Side-chain recognition between a minibinder and a DUF6894 protein

The binder covered a surface of mixed character on its target, a DUF6894 domain-containing protein from the Rhizobium/Agrobacterium group. Nonpolar side chains from a helix and nearby strands formed the middle, bordered by acidic residues, lysines and a hydrophobic loop. The 74-residue minibinder met this surface with two helices.

Target sequence: MTRYFFHISQSGQTVLDHEGDEFASLDDARTNAVKAVRELVAAKIKSGLIILNEHMEVRDEADALRLIISFHEVIEGQLKR

Starting binder: QEEEEEEEEAAFEAMIGSMEQEIAELEAELAAIEASSPSPSSSRRRRRLRFLRRILRLMRMMLEMLKERRKRAQ

Folding the sequences together gives this model.
């Protein structure tokens, strides 16, 4: 189990996840981070908010950047061409 | 022009209020699950609690960003 932190960033402003969560692997953390982004996007849409250039930075306990998940790209993955 | 600003401010406040409502609904769901009689060793309950706590934490972070932007606009 490794602890990962899901920070949220927009236009140079970052809100830090001080608690984090434990996952069995980076792949497990990725799966859960994508799920979390979907939930956040859904909440923004329900609230009438615009999806801007937000992203989630997934960092480990050493503060090493392991993943970047763009809110916009997660939405694009759900849209048909 | 003054009417457009009032409409934009009202829409922004409604959006913040709507997100606060979604957070409150998740808080109520979390509290209801925590207060329920535990079913025997349910990994499903534990996963649901962990998921709700994670989403609630992240939504509060997102609300913080919105409120900070509101301060700067005022």

All structures and binding outcomes here were inferred by computation, not observed. A script chose the binder's mutations, and each trial was compared with the reference, the best design so far. Three-letter names denote target residues unless marked as the binder's.

1. Methionine 61 to valine was paired with methionine 62 to phenylalanine. The first methionine had rested on Ile8, Val15, Leu16 and Asp17, the second on Leu40 and Lys44. The variant was far inferior by the score. Valine reached only Val15, and phenylalanine met Lys44 and Glu54 but missed Leu40, suggesting poorer coverage of the nonpolar surface.

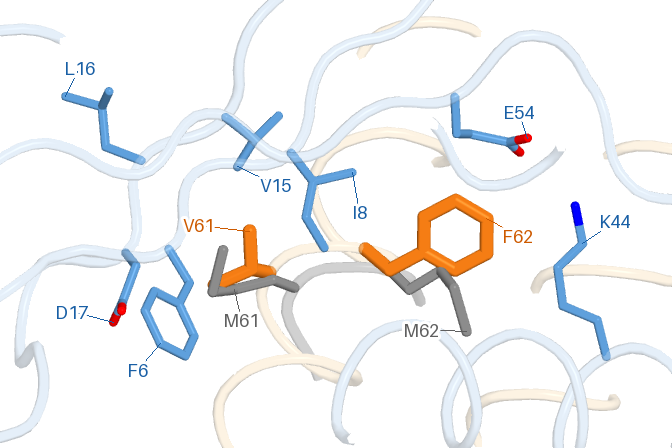
Methionine 61 to valine and methionine 62 to phenylalanine, with old side chains gray, new ones orange, and target residues including Val15 and Lys44 blue. Each close-up shows one of several predicted models, with close polar atoms joined by dashes; the discussion ignores those that don't recur across predictions.

2. Glutamate 22 to phenylalanine accompanied arginine 57 to histidine. The glutamate had touched Ala43 and Lys46 and hydrogen-bonded to Ser47; the arginine had formed salt bridges with Asp17, Glu19 and Asp21. By the score, this design was far inferior. No reliable pose emerged, but a short, mostly neutral histidine probably suited the acidic cluster poorly.

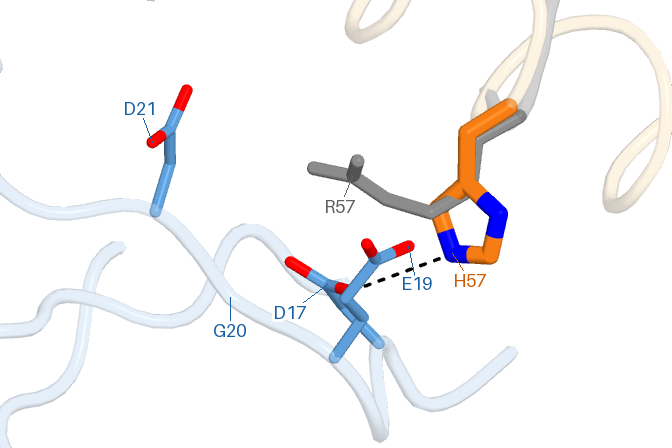
Arginine 57 to histidine, beside Asp17, Glu19 and Asp21.

3. Arginine 54 to valine came with glutamate 68 to glycine. The arginine had lain against Phe6 and Phe23, paired with Asp21 and hydrogen-bonded to Asn32, while the glutamate grazed Gln13. The result was inferior by the score. Valine touched Phe6 and Asp21 without the polar bonds, a likely cost, though glycine may also have weakened the helix.

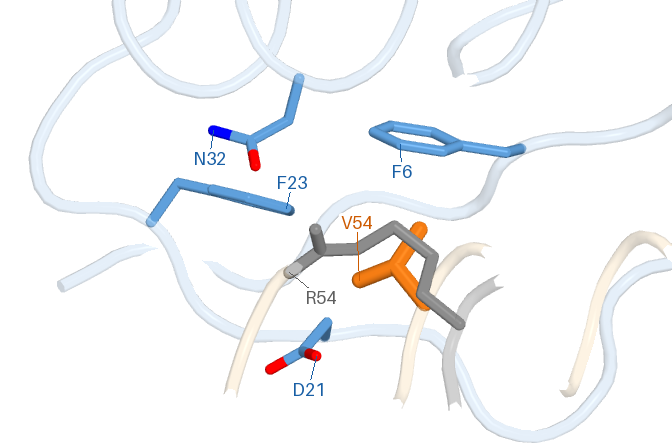
Arginine 54 to valine, among Phe6, Asp21, Phe23 and Asn32.

4. Serine 18 to arginine and leucine 58 to methionine altered one residue touching Ser47 and another seated on Phe6, Ile8 and Leu40. The score was essentially unchanged, and the reference stayed. Both replacements kept those partners, with methionine adding Met56, so similar packing apparently served equally well.

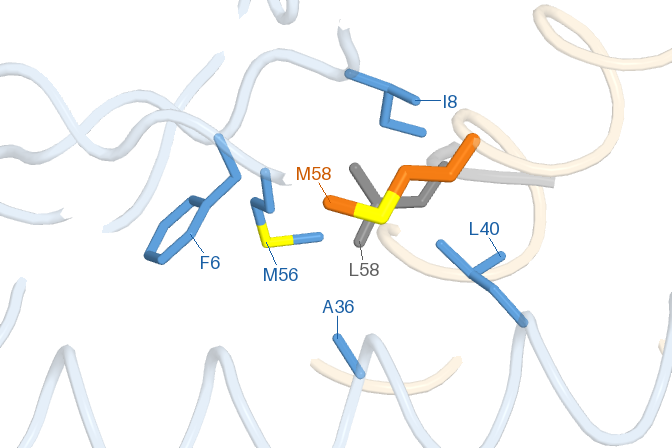
Leucine 58 to methionine, with Phe6, Ile8, Leu40 and Met56.

5. Glutamate 68 to histidine and arginine 69 to tyrosine changed residues that brushed Gln13, and Gln10 and Leu52, respectively. The variant scored about level with the reference and was not kept. Histidine still skimmed Gln13 and tyrosine found no lasting partner, as might be expected at the rim.

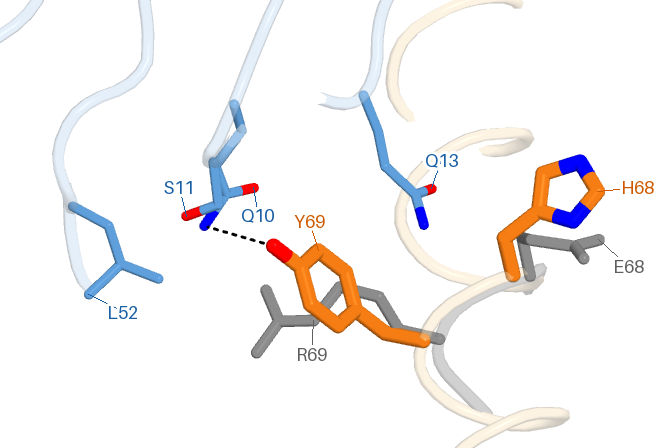
Glutamate 68 to histidine and arginine 69 to tyrosine, near Gln10, Gln13 and Leu52.

6. Arginine 57 to lysine, at the acidic cluster, joined methionine 61 to leucine, over Ile8 and Val15. The pair proved inferior by the score. Lysine bridged to Asp17 and Asp21 but not Glu19, and leucine lost Ile8. Preserving charge and hydrophobicity seemed insufficient without the original shape and reach.

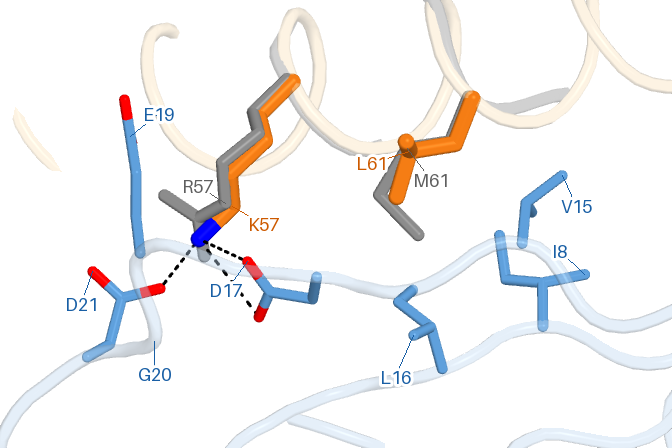
Arginine 57 to lysine and methionine 61 to leucine, with Ile8, Asp17, Glu19 and Asp21.

7. Methionine 61 to leucine recurred with methionine 62 to lysine, where the old side chain had leaned on Leu40 and Lys44. By the score, the design was inferior. Leucine held only Val15. Lysine bonded to Gln10 and Glu54 but sat near Lys44, so repulsion may have compounded the lost packing.

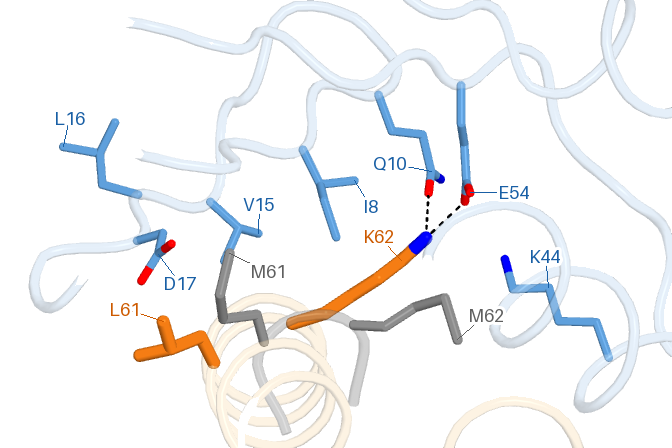
Methionine 61 to leucine and methionine 62 to lysine, near Val15, Lys44 and Glu54.

8. Arginine 54 to methionine and methionine 61 to phenylalanine replaced a partner of Asp21 and Asn32 and a cover for Ile8. This combination was far inferior by the score. The binder shifted, with the new methionine touching only Phe6 and phenylalanine only Val15. Lost polar bonds and an ill-fitting ring could both have contributed.

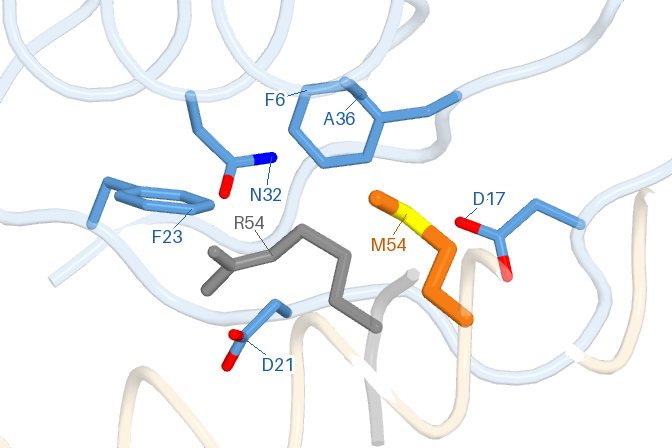
Arginine 54 to methionine, with Phe6, Asp21 and Asn32.

9. Glutamate 22 to aspartate shortened the side chain bonded to Ser47, while arginine 57 to glutamate reversed the charge facing Asp17, Glu19 and Asp21. The score placed the variant as far inferior. Its pose was too uncertain to interpret, although repulsion from the acidic cluster was a plausible cause.

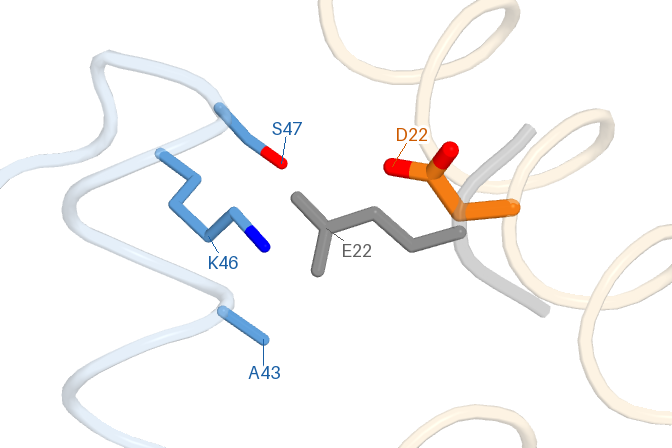
Glutamate 22 to aspartate, with the variant laid onto the earlier design's pose beside Ala43, Lys46 and Ser47.

10. Glutamate 22 to arginine, beside Lys46, was combined with methionine 65 to leucine, which lay over Ile8, Gln10 and Val15. The score hardly moved, and neither mutation was retained. Leucine kept those contacts and added Gln13. Arginine brought like charge near Lys46, which was apparently tolerated or offset.

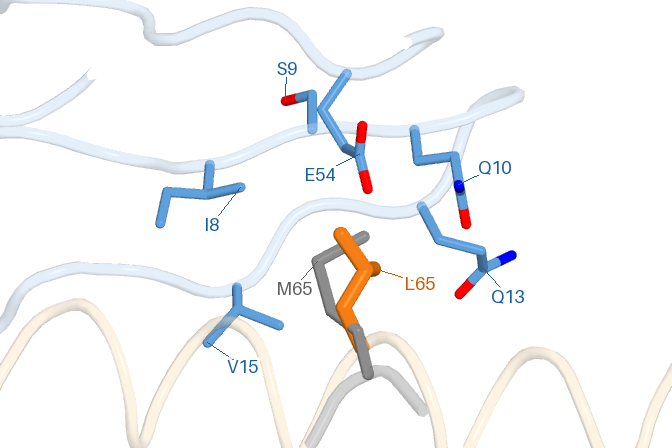
Methionine 65 to leucine, against Ile8, Gln10, Gln13 and Val15.

11. Glutamate 22 to aspartate was tried with methionine 62 to glutamate. The old residues had contacted Ala43, Lys46 and Ser47, and Leu40 and Lys44, respectively. Superior by the score, this design became the reference. Aspartate kept the Ser47 hydrogen bond, and the new glutamate touched Ile8 and formed a salt bridge with Lys44. That pairing may have outweighed its proximity to Glu54, though neither mutation was tested alone.

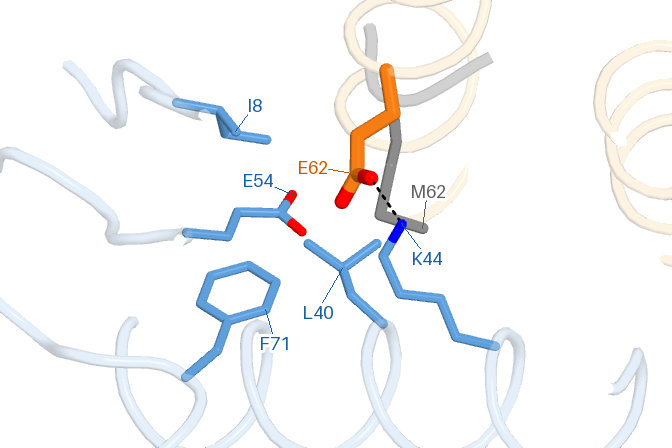
Methionine 62 to glutamate, with Ile8, Lys44 and Glu54.

12. Isoleucine 55 to valine trimmed a residue resting on Ala36 and Glu39, and glutamate 62 to methionine reverted the partner of Lys44. The variant was inferior by the score. Valine lost Ala36, while methionine packed against Ile8, Leu40, Lys44 and Phe71 without a salt bridge. Either change might have been responsible.

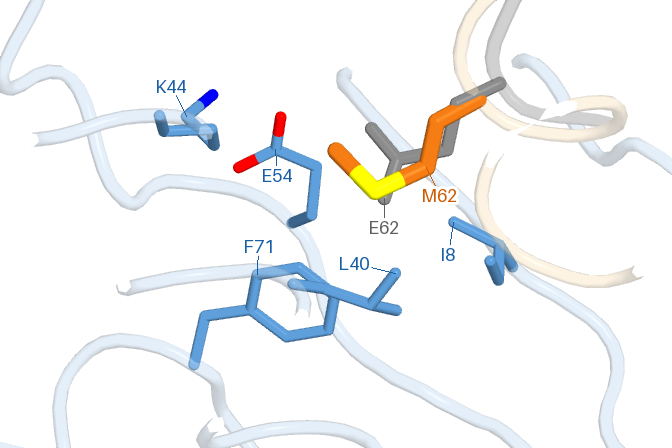
Glutamate 62 to methionine, among Ile8, Leu40, Lys44 and Phe71.

13. Alanine 11 to tyrosine and serine 18 to glycine both fell in the first helix. Alanine had lacked a stable partner, and serine had hydrogen-bonded to Ser47. The result was superior by the score, and both mutations were carried forward. Tyrosine reached Ile50, as did the binder's Met15, while glycine merely brushed Leu49. Fuller coverage of the hydrophobic loop was the likely benefit.

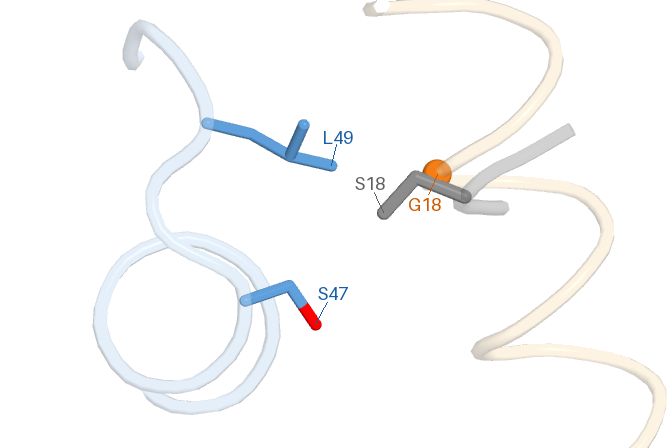
Serine 18 to glycine, near Ser47 and Leu49.

14. Methionine 15 to glycine removed a side chain lying on Leu49 and Ile50, and glutamate 64 to leucine replaced one grazing Val15. By the score the design was superior, making it the new reference. Neither new residue made much contact, so their own interactions did not explain the gain. The binder's Tyr11, perhaps given room, now touched Leu49 and hydrogen-bonded to the Ile50 backbone.

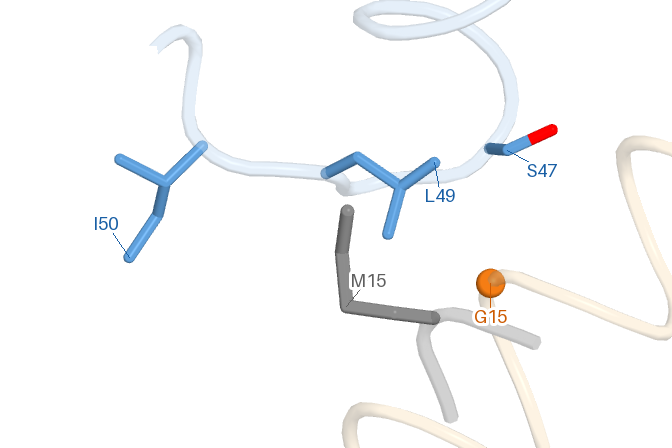
Methionine 15 to glycine, beside Ser47, Leu49 and Ile50.

15. Glutamate 62 to alanine went with leucine 64 to methionine. The glutamate had touched Ile8 and Leu40 and paired with Lys44; the leucine had skimmed Val15. The score was about the same, and the reference stood. Both replacements made only faint contact. The salt bridge thus seemed dispensable, possibly because removing the glutamate also relieved repulsion from Glu54.

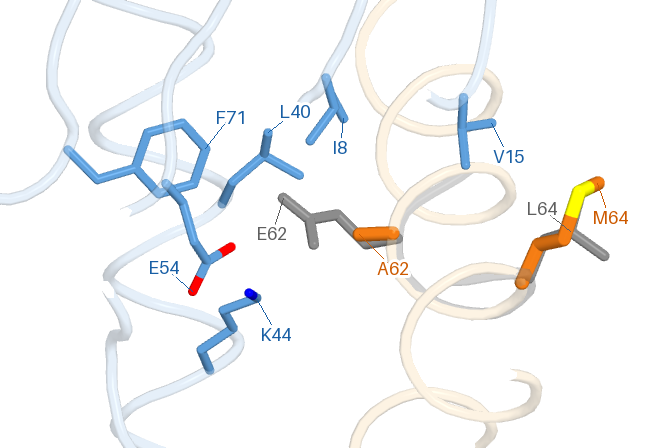
Glutamate 62 to alanine and leucine 64 to methionine, with Val15, Leu40, Lys44 and Glu54.

16. Tyrosine 11 to aspartate and leucine 66 to phenylalanine changed two partners of Leu49, the tyrosine also holding Ile50. The outcome was far inferior by the score. Aspartate scarcely reached Ile50, and phenylalanine lay on Leu52 instead. The binder's Met19 also lost its contacts with Ser47 and Leu49, suggesting that the modelled hold on this loop had loosened.

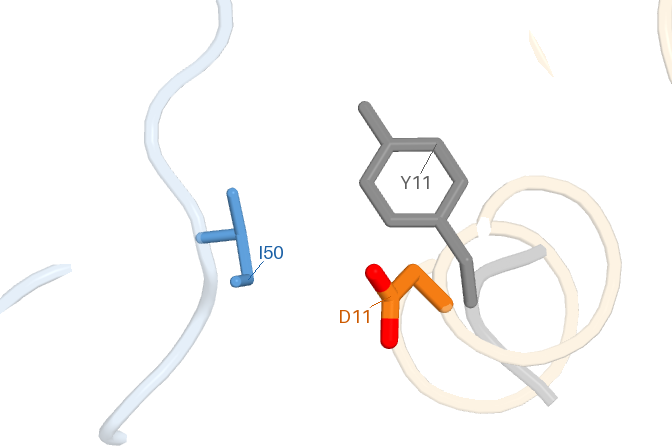
Tyrosine 11 to aspartate near Ile50, with the old binder laid onto the new pose.

17. Methionine 61 to tryptophan was coupled with methionine 65 to aspartate. Both methionines had covered Ile8 and Val15, along with neighboring residues. By the score, the variant was far inferior. Tryptophan touched Gln10 and Val15, and aspartate only hydrogen-bonded to Gln10. Neither reached Ile8, so a bulky ring and a short acid probably fitted these strands poorly.

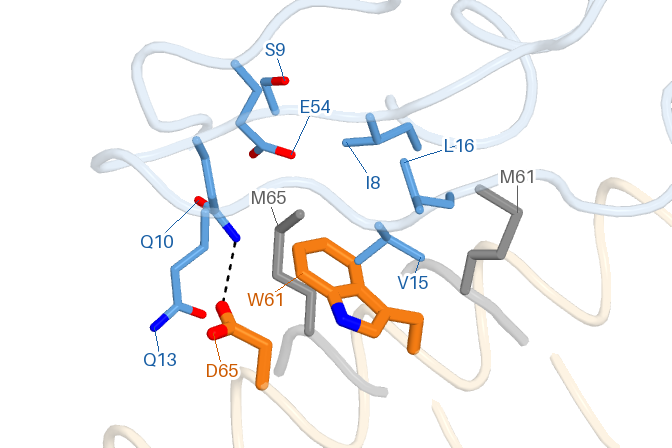
Methionine 61 to tryptophan and methionine 65 to aspartate, over Ile8, Gln10 and Val15.

The best design came from trial 14. It was far superior to the start by the score, with a confidently predicted interface, and its new binder residues were Tyr11, Gly15, Gly18, Asp22, Glu62 and Leu64.

Final binder: QEEEEEEEEAYFEAGIGGMEQDIAELEAELAAIEASSPSPSSSRRRRRLRFLRRILRLMRMELLMLKERRKRAQ

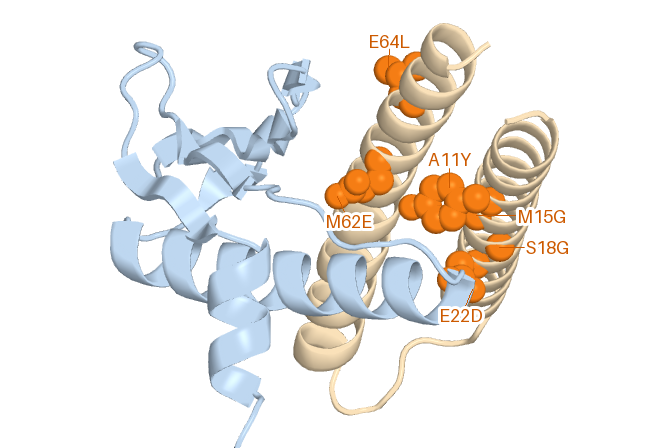
The final complex, with the target pale blue, the binder pale orange and side chains that differ from the start as orange spheres.

The predictions favored a second helix that combined positive charge with adaptable nonpolar packing. The binder's Arg54 engaged Asp21 and Asn32, and its Arg57 spanned the acidic cluster. Binder positions 58 and 65 accepted leucine or methionine, and its Ile55 covered Ala36. Every design replacing its Met61 lost that position's contact with Ile8 and was inferior, although each carried a second mutation. Binder position 62 accommodated glutamate or alanine, while 68 and 69 tolerated change together.

On the first helix, the predictions favored the binder's Tyr11 against Leu49 and Ile50, with glycines at 15 and 18 and aspartate at 22 near Lys46. With the caution that all mutations came in pairs, they argued against replacing either arginine, against a short, branched or aromatic residue at 61, against lysine at 62, and against aspartate at 11 or 65, where the target presented nonpolar surface.